A tryptophan sits among the leucines of a helix at this site on the target, a type III secretion protein from Pseudomonas. The minibinder meets it with two helices and the long loop between them. All structures here are modelled, and effects on binding are predicted by scoring those models, not measured.

Target: MKLSNEQQDVLQLLAWLHLQCAKPERARVLLEVLLRADPLHRGGCRAAVVVALELGDWAGAERQCLALREAGESRPALWLCLSQAQQMAGRLEQAQASYAEYQRRKARP

Starting binder: MSVVKKLKKLFKKLIKQLKKENPDGGIFVFVPDDDLEDLIFVDSRKPKLTKKSFKLIEKILKLGNKLRKKIFKENGIDVDQ

Here is the predicted structure of the unmutated complex.
Amino acid sequence: MKLSNEQQDVLQLLAWLHLQCAKPERARVLLEVLLRADPLHRGGCRAAVVVALELGDWAGAERQCLALREAGESRPALWLCLSQAQQMAGRLEQAQASYAEYQRRKARP
Amino acid sequence: MSVVKKLKKLFKKLIKQLKKENPDGGIFVFVPDDDLEDLIFVDSRKPKLTKKSFKLIEKILKLGNKLRKKIFKENGIDVDQ
């Protein structure tokens, strides 16, 4: 399946909007289409982390966070999301380490 | 101006309004424009949307859903979603 860059932007924008409206299942549908067309779409992958967290899929959220980290994502919020997924999955030592990394990265100017 | 450009303009206006309403961050937002890319998570206590933000959201959803339906139809995807 092929989507133009503009079509991908529309799906990503609407998915994020549904997340702001507490409609993660609607966002999930849009992101499944987007990521089927471009599995490495950075904005789509970020939104997928939030969808997984909102739906209680802690393992899925962690997997997506780790994939983003491997892809070079450096924004501090990645480590906050990873910490949340790990904490909810009961991996408290890993969650503490991720949260500390979030704090270090957030403190950088 | 194209429909997609109009949609993006409305979305940027919404993002600006949301940042104004939530100055400490806490809203997970990604803009399609590389220059405005931010990953902001809202904790479990989601802030209330103001009337102004809600009106922008309604405009964006109305326009965006027309575009989504067209995209889904052109690609043979279930049009009832």

Each mutant changes the baseline, the best binder so far, and is compared with it.

## Mutant 1

Problem: Binder Ile27 grazes target Gln20, Phe41 rests on target Val50, Ala77 and Cys81, and Ile60 on target Leu17. What does Ile27Gln/Phe41Val/Ile60Trp do?

Solution: Predicted affinity falls. Gln27 and Val41 lack steady partners. Trp60 reaches target Leu13, Leu14 and Leu17, but the binder shifts and its first helix loses contacts, suggesting crowding.

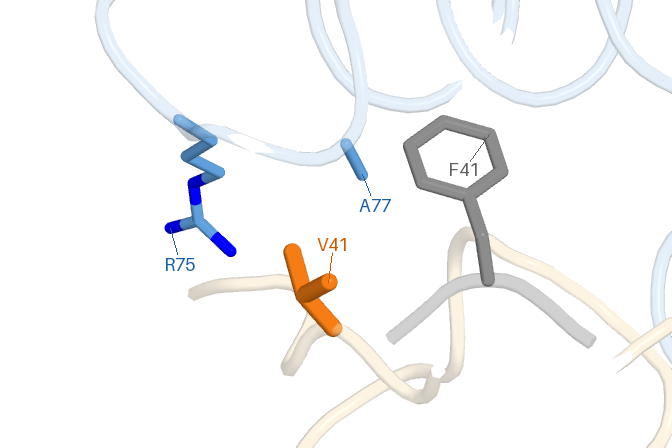
Phe41Val near target Arg75 and Ala77, old binder overlaid on the new pose (old side chain gray, new orange, target blue). Only one of the repeated predictions is pictured each time, with dashes for its possible hydrogen bonds; the text follows the consensus of the predictions, so the two can differ.

## Mutant 2

Problem: Binder Pro32 meets target Asp9, Leu67 meets target Val10, and Phe41 covers the target's Ala77 patch. How does Pro32Lys/Phe41Val/Leu67Met fare?

Solution: Predicted binding is about the same, so the baseline stays. Met67 keeps target Val10, while Lys32 and Val41 make only glancing contact. A new salt bridge from binder Arg45 to target Glu54 may compensate.

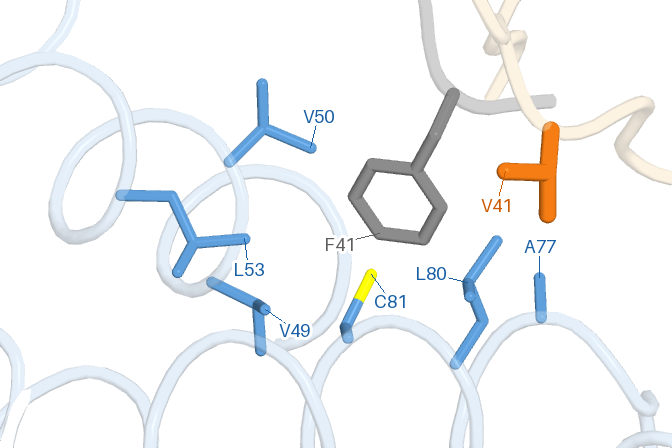
Phe41Val beside target Val50, Ala77 and Cys81.

## Mutant 3

Problem: Binder Lys8 forms a salt bridge with target Asp9, while Phe11 and Leu61 touch target Leu13 and Leu17, respectively. What follows from Lys8Thr/Phe11Ala/Leu61Arg?

Solution: Predicted binding is weaker. Ala11 retains its contact, but the bridge disappears and Arg61 only brushes target Leu14. Charge probably suits this leucine-rich surface poorly.

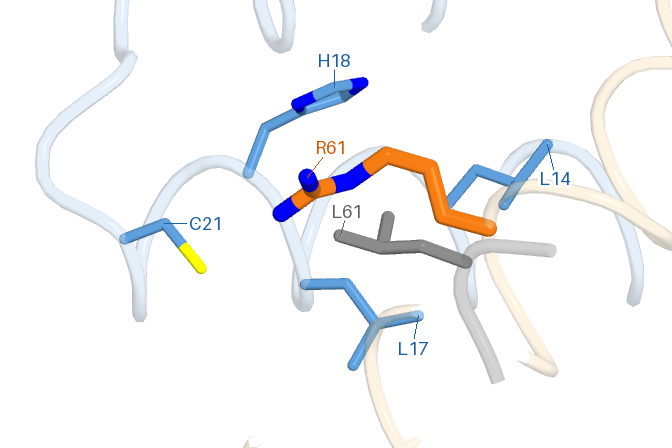
Leu61Arg with target Leu14, Leu17, His18 and Cys21.

## Mutant 4

Problem: Binder Ile27 skims target Gln20, Phe30 touches target Gln12, Trp16, Gly43 and Arg46, and Asn75 meets target Met1. What about Ile27Val/Phe30Ala/Asn75Leu?

Solution: The score hardly moves, and nothing is kept. Ala30 retains only target Gln12, but Val27 gains target Trp16 and Leu75 adds target Leu3, perhaps offsetting the missing ring.

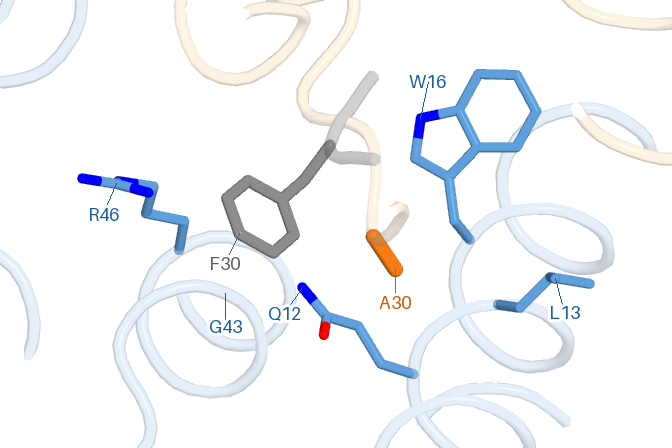
Phe30Ala with target Gln12, Trp16 and Arg46.

## Mutant 5

Problem: Binder Val29 grazes target Trp16 and Gln20, Pro32 meets target Asp9, and Ile60 meets target Leu17. How does Val29Leu/Pro32Tyr/Ile60Trp compare?

Solution: It is inferior by the score. Leu29 and Tyr32 find no lasting partners. Trp60 again spans three target leucines, and again binder Val4 and Leu7 lose contacts, suggesting that its bulk displaces the first helix.

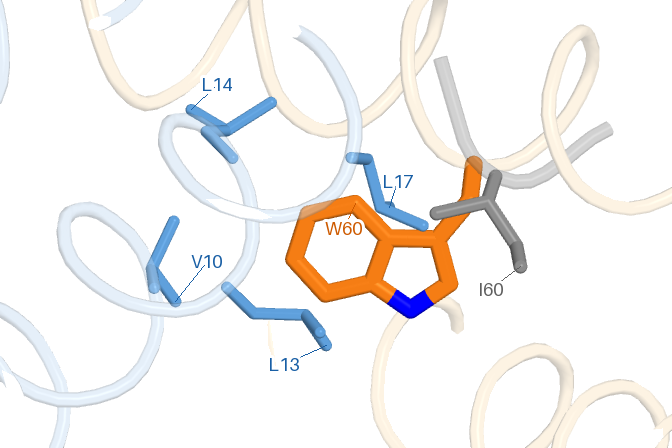
Ile60Trp among target Val10, Leu13, Leu14 and Leu17.

## Mutant 6

Problem: Binder Ile40 and Ser44 have no steady contacts, and Leu61 lies against target Leu17. What does Ile40Pro/Ser44Glu/Leu61Phe do?

Solution: Predicted affinity rises, and this becomes the baseline. Phe61 covers target Leu14, Leu17 and His18, Glu44 brushes target Leu80, and Pro40 has no partner. Broader aromatic packing is a plausible cause, though proline may also stiffen the loop.

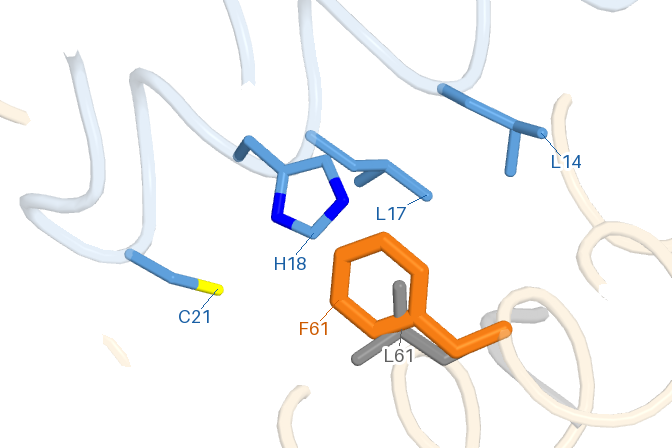
Leu61Phe with target Leu14, Leu17, His18 and Cys21.

## Mutant 7

Problem: Binder Ile27 makes a backbone hydrogen bond to target Gln20, Leu39 touches target Arg46, and Phe41 touches target Arg46, Ala77 and Leu78. What comes of Ile27Thr/Leu39Asp/Phe41Gln?

Solution: Predicted affinity is roughly level, and the baseline stands. Thr27 loses the bond, Gln41 disengages and Asp39 meets target Pro76. Binder Phe30 picks up target Arg46 and Arg75, possibly making up the difference.

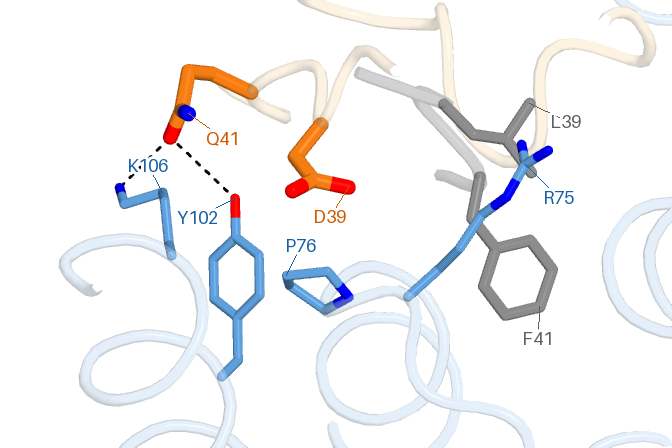
Phe41Gln and Leu39Asp near target Arg75 and Pro76, old binder overlaid on the new pose.

## Mutant 8

Problem: Binder Val29 contacts target Gln12 and Trp16, Glu44 grazes target Leu80, and Phe72 covers target Val29, Leu30 and Val33. How does Val29Leu/Glu44Ser/Phe72Tyr fare?

Solution: It scores much like the baseline, which remains. Leu29 makes only light contact, Ser44 none, and Tyr72 keeps just target Val33. The tolerated reversion hints that Glu44 contributes little to mutant 6.

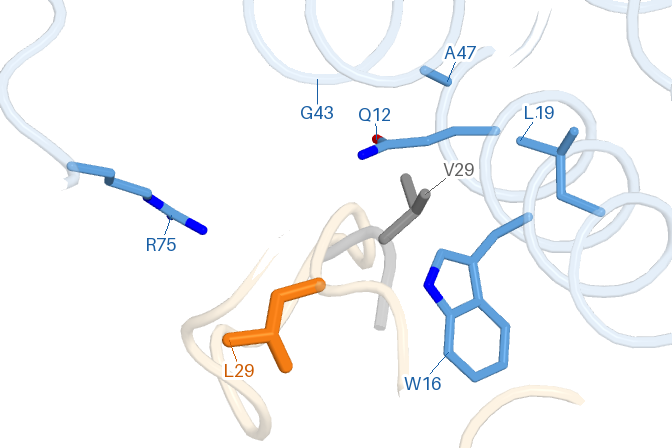
Val29Leu near target Gln12, Trp16 and Arg75.

## Mutant 9

Problem: Binder Leu39 and Phe41 share target Arg46, with Phe41 also on target Ala77 and Leu78. Binder Ile71 lies against target Gln7, Val10 and Leu11. What does Leu39Phe/Phe41Val/Ile71Arg do?

Solution: Predicted binding is far weaker. The binder cannot be placed reliably, so contacts offer no explanation. Forcing arginine's charge against a largely nonpolar patch is one suspect.

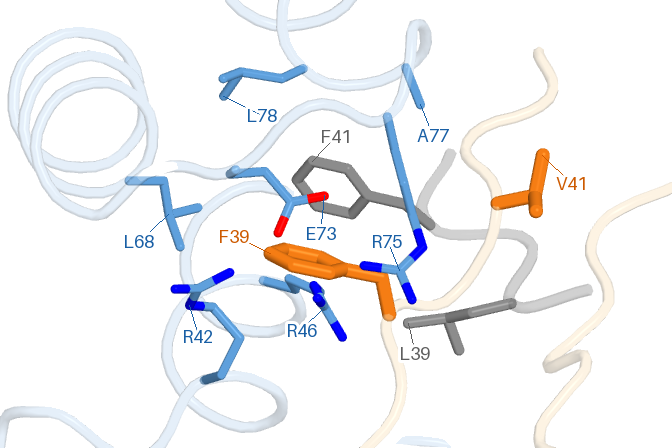
Leu39Phe and Phe41Val overlaid on the earlier pose, near target Arg46, Ala77 and Leu78.

## Mutant 10

Problem: Binder Leu14 skims target Trp16 and Leu17, Leu36 skims target Arg75, and Leu39 rests on target Arg46. What about Leu14Val/Leu36Trp/Leu39Trp?

Solution: Predicted affinity falls. Val14 still grazes target Leu17, Trp36 gains a backbone hydrogen bond to target Arg75, and Trp39 spreads across target Arg46, Leu78 and their neighbors. These richer contacts do not explain the decline.

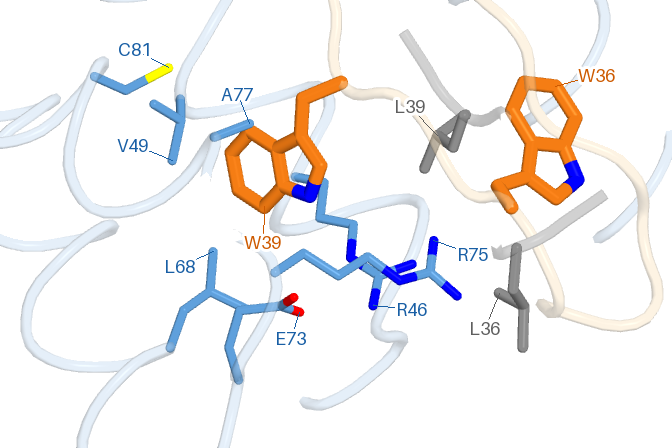
Leu39Trp and Leu36Trp near target Arg46 and Arg75, old binder overlaid on the new pose.

## Mutant 11

Problem: Binder Val42 touches target Cys81, Arg45 has no steady partner, and Leu49 grazes target Gln20. What follows from Val42Asp/Arg45Leu/Leu49Phe?

Solution: The changes are predicted to stabilize the complex and join the baseline. Asp42 brushes target Lys106, Phe49 brushes target Gln20, and Leu45 stays free. The benefit may be indirect, since the pose shifts and binder Val29 and Phe30 reach target Val50.

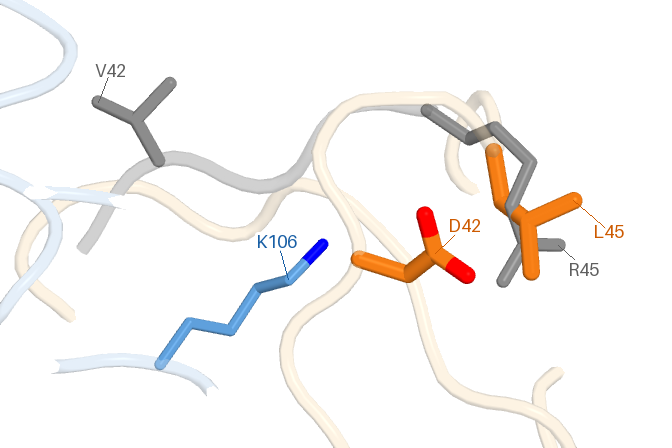
Val42Asp and Arg45Leu with target Lys106, old binder overlaid on the new pose.

## Mutant 12

Problem: Binder Val4 sits on target Glu6 and Val10, Pro32 on target Gln12 and Trp16, and Ile60 on target Leu17. How does Val4Leu/Pro32Glu/Ile60Met compare?

Solution: By the score, it is inferior. Met60 keeps its partner, but the binder moves, Glu32 disengages, and binder Leu4 and Leu7 both lose target Val10. Reduced nonpolar packing is the likely cost.

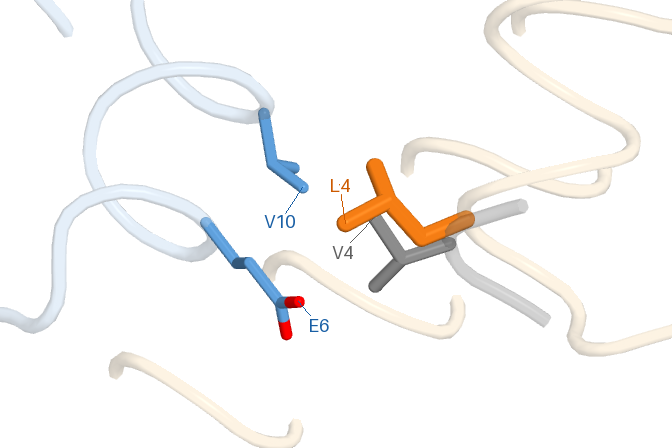
Val4Leu beside target Glu6 and Val10.

## Mutant 13

Problem: Binder Glu37 lacks a steady contact, Phe49 skims target Gln20, and Phe72 covers target Val29, Leu30 and Val33. What does Glu37Gln/Phe49Leu/Phe72Trp do?

Solution: Predicted binding is weaker. Gln37 and Leu49 behave like their predecessors, while Trp72 trades target Val29 for Leu11. Binder Asp43 loses its polar bonds to target Tyr102 and Lys106, which may contribute.

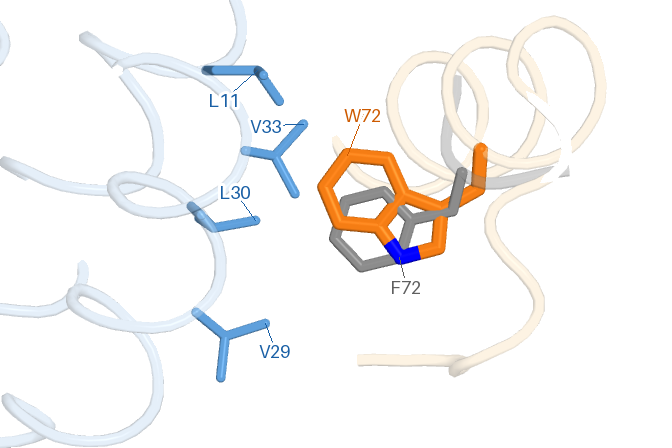
Phe72Trp with target Leu11, Val29, Leu30 and Val33.

## Mutant 14

Problem: Binder Phe30 now nestles among target Arg46, Val50, Arg75, Ala77 and Leu78, while Ile57 and Ile60 touch target Leu17. What comes of Phe30Lys/Ile57Phe/Ile60Tyr?

Solution: Predicted affinity falls sharply. Both new rings keep target Leu17, and Tyr60 hydrogen-bonds to the backbone of target Leu13, but the pose shifts and Lys30 loses touch. The target arginines may repel lysine, and Tyr60 may crowd the binder's first helix.

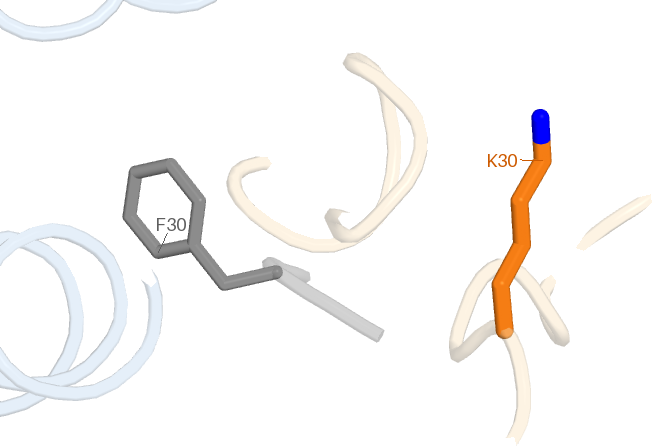
Phe30Lys, old binder overlaid on the new pose, with no target residue near enough to draw.

## Mutant 15

Problem: Binder Asp43 touches target Leu80 and bonds with target Tyr99, Tyr102 and Lys106. Binder Phe49 grazes target Gln20, and Phe72 covers the target's Leu30 patch. How does Asp43Trp/Phe49His/Phe72Leu fare?

Solution: It is predicted to destabilize the complex greatly. In a shifted pose, Trp43 has no partner, His49 still grazes target Gln20, and Leu72 keeps only target Val33. Loosening two separate anchors probably explains the drop.

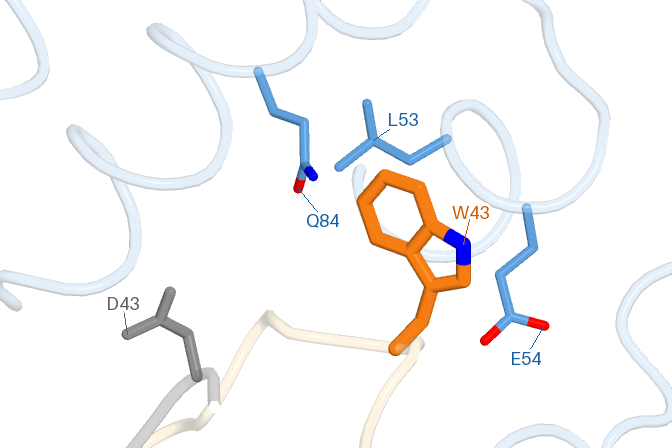
Asp43Trp near target Leu53, Glu54 and Gln84, old binder overlaid on the new pose.

## Mutant 16

Problem: Binder Phe30, Ile71 and Phe72 occupy the patches around target Val50, Val10 and Leu30, respectively. What does Phe30Glu/Ile71Gln/Phe72Leu do?

Solution: Predicted binding is much weaker, and no trustworthy pose emerges. Making two nonpolar contacts polar while shrinking a third plausibly removes too much packing.

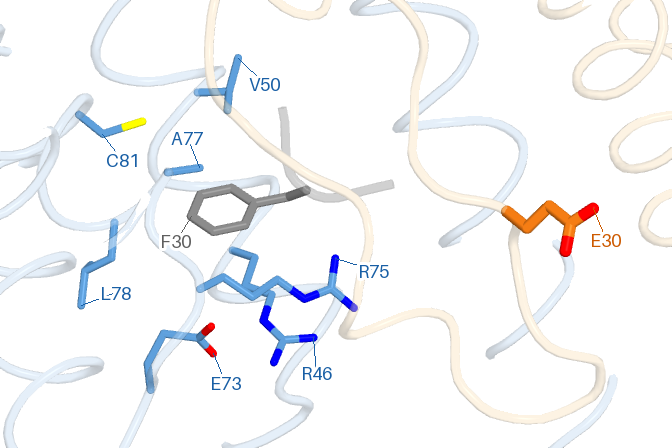
Phe30Glu overlaid on the earlier pose, near target Arg46, Val50 and Arg75.

## Mutant 17

Problem: Binder Phe28 rests on target Trp16. Binder Val29 makes a backbone hydrogen bond to that tryptophan and touches target Val50, while Asp43 bonds with target Tyr99, Tyr102 and Lys106. What follows from Phe28Ala/Val29Asp/Asp43Pro?

Solution: Predicted affinity rises, and the changes are kept. Ala28 and Asp29 disengage, while Pro43 settles against target Leu53, Leu80, Cys81 and Gln84. As the pose shifts, binder Leu36 gains target Asp9 and Gln12. The loop seems to find a better fit, though no single change can be credited.

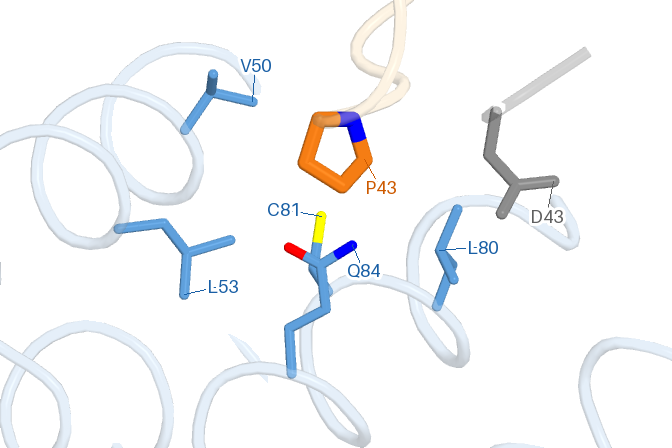
Asp43Pro near target Leu53, Leu80, Cys81 and Gln84, old binder overlaid on the new pose.

## The resulting design

Mutant 17, which also carries the changes of mutants 6 and 11, is the best overall, with far stronger predicted binding than the start and a confidently modelled interface.

Final binder: MSVVKKLKKLFKKLIKQLKKENPDGGIADFVPDDDLEDLPFDPELKPKFTKKSFKLIEKIFKLGNKLRKKIFKENGIDVDQ

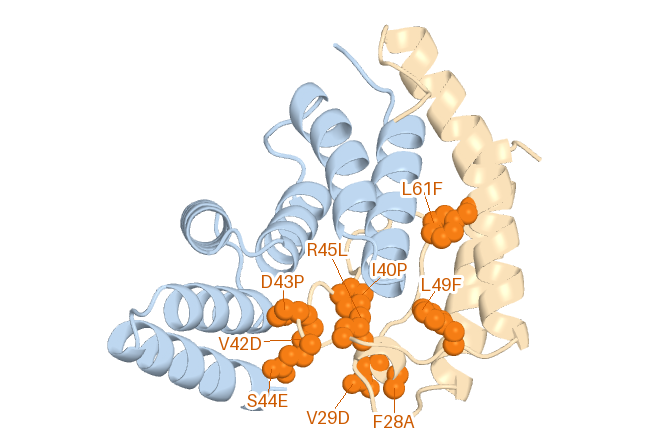
The final complex, target pale blue and binder pale orange, with side chains that differ from the start as orange spheres.

The predictions favor nonpolar helix faces against target Val10, Leu13 and Leu17, supplied by binder Val4, Leu7, Phe11, Ile57, Ile60, Ile71 and an aromatic Phe61. Binder Phe72 covers the target's Leu30 patch, and Lys8 pairs with target Asp9. In the favored loop, Leu39 and Pro40 meet target Trp16, while Phe41 and Pro43 cover the surface around target Cys81. The loop appears adaptable, since Phe30 and Phe41 can each be replaced in some earlier mutants at little predicted cost.

Because changes always come in groups, the warnings are inferences. The predictions disfavor bulkier or longer side chains at binder position 60, large rings at 39, charged or polar residues at 71, and leucine or tryptophan at 72. They also argue against arginine at 61, and against charge at 30 while that position lies among the target's side chains around Val50.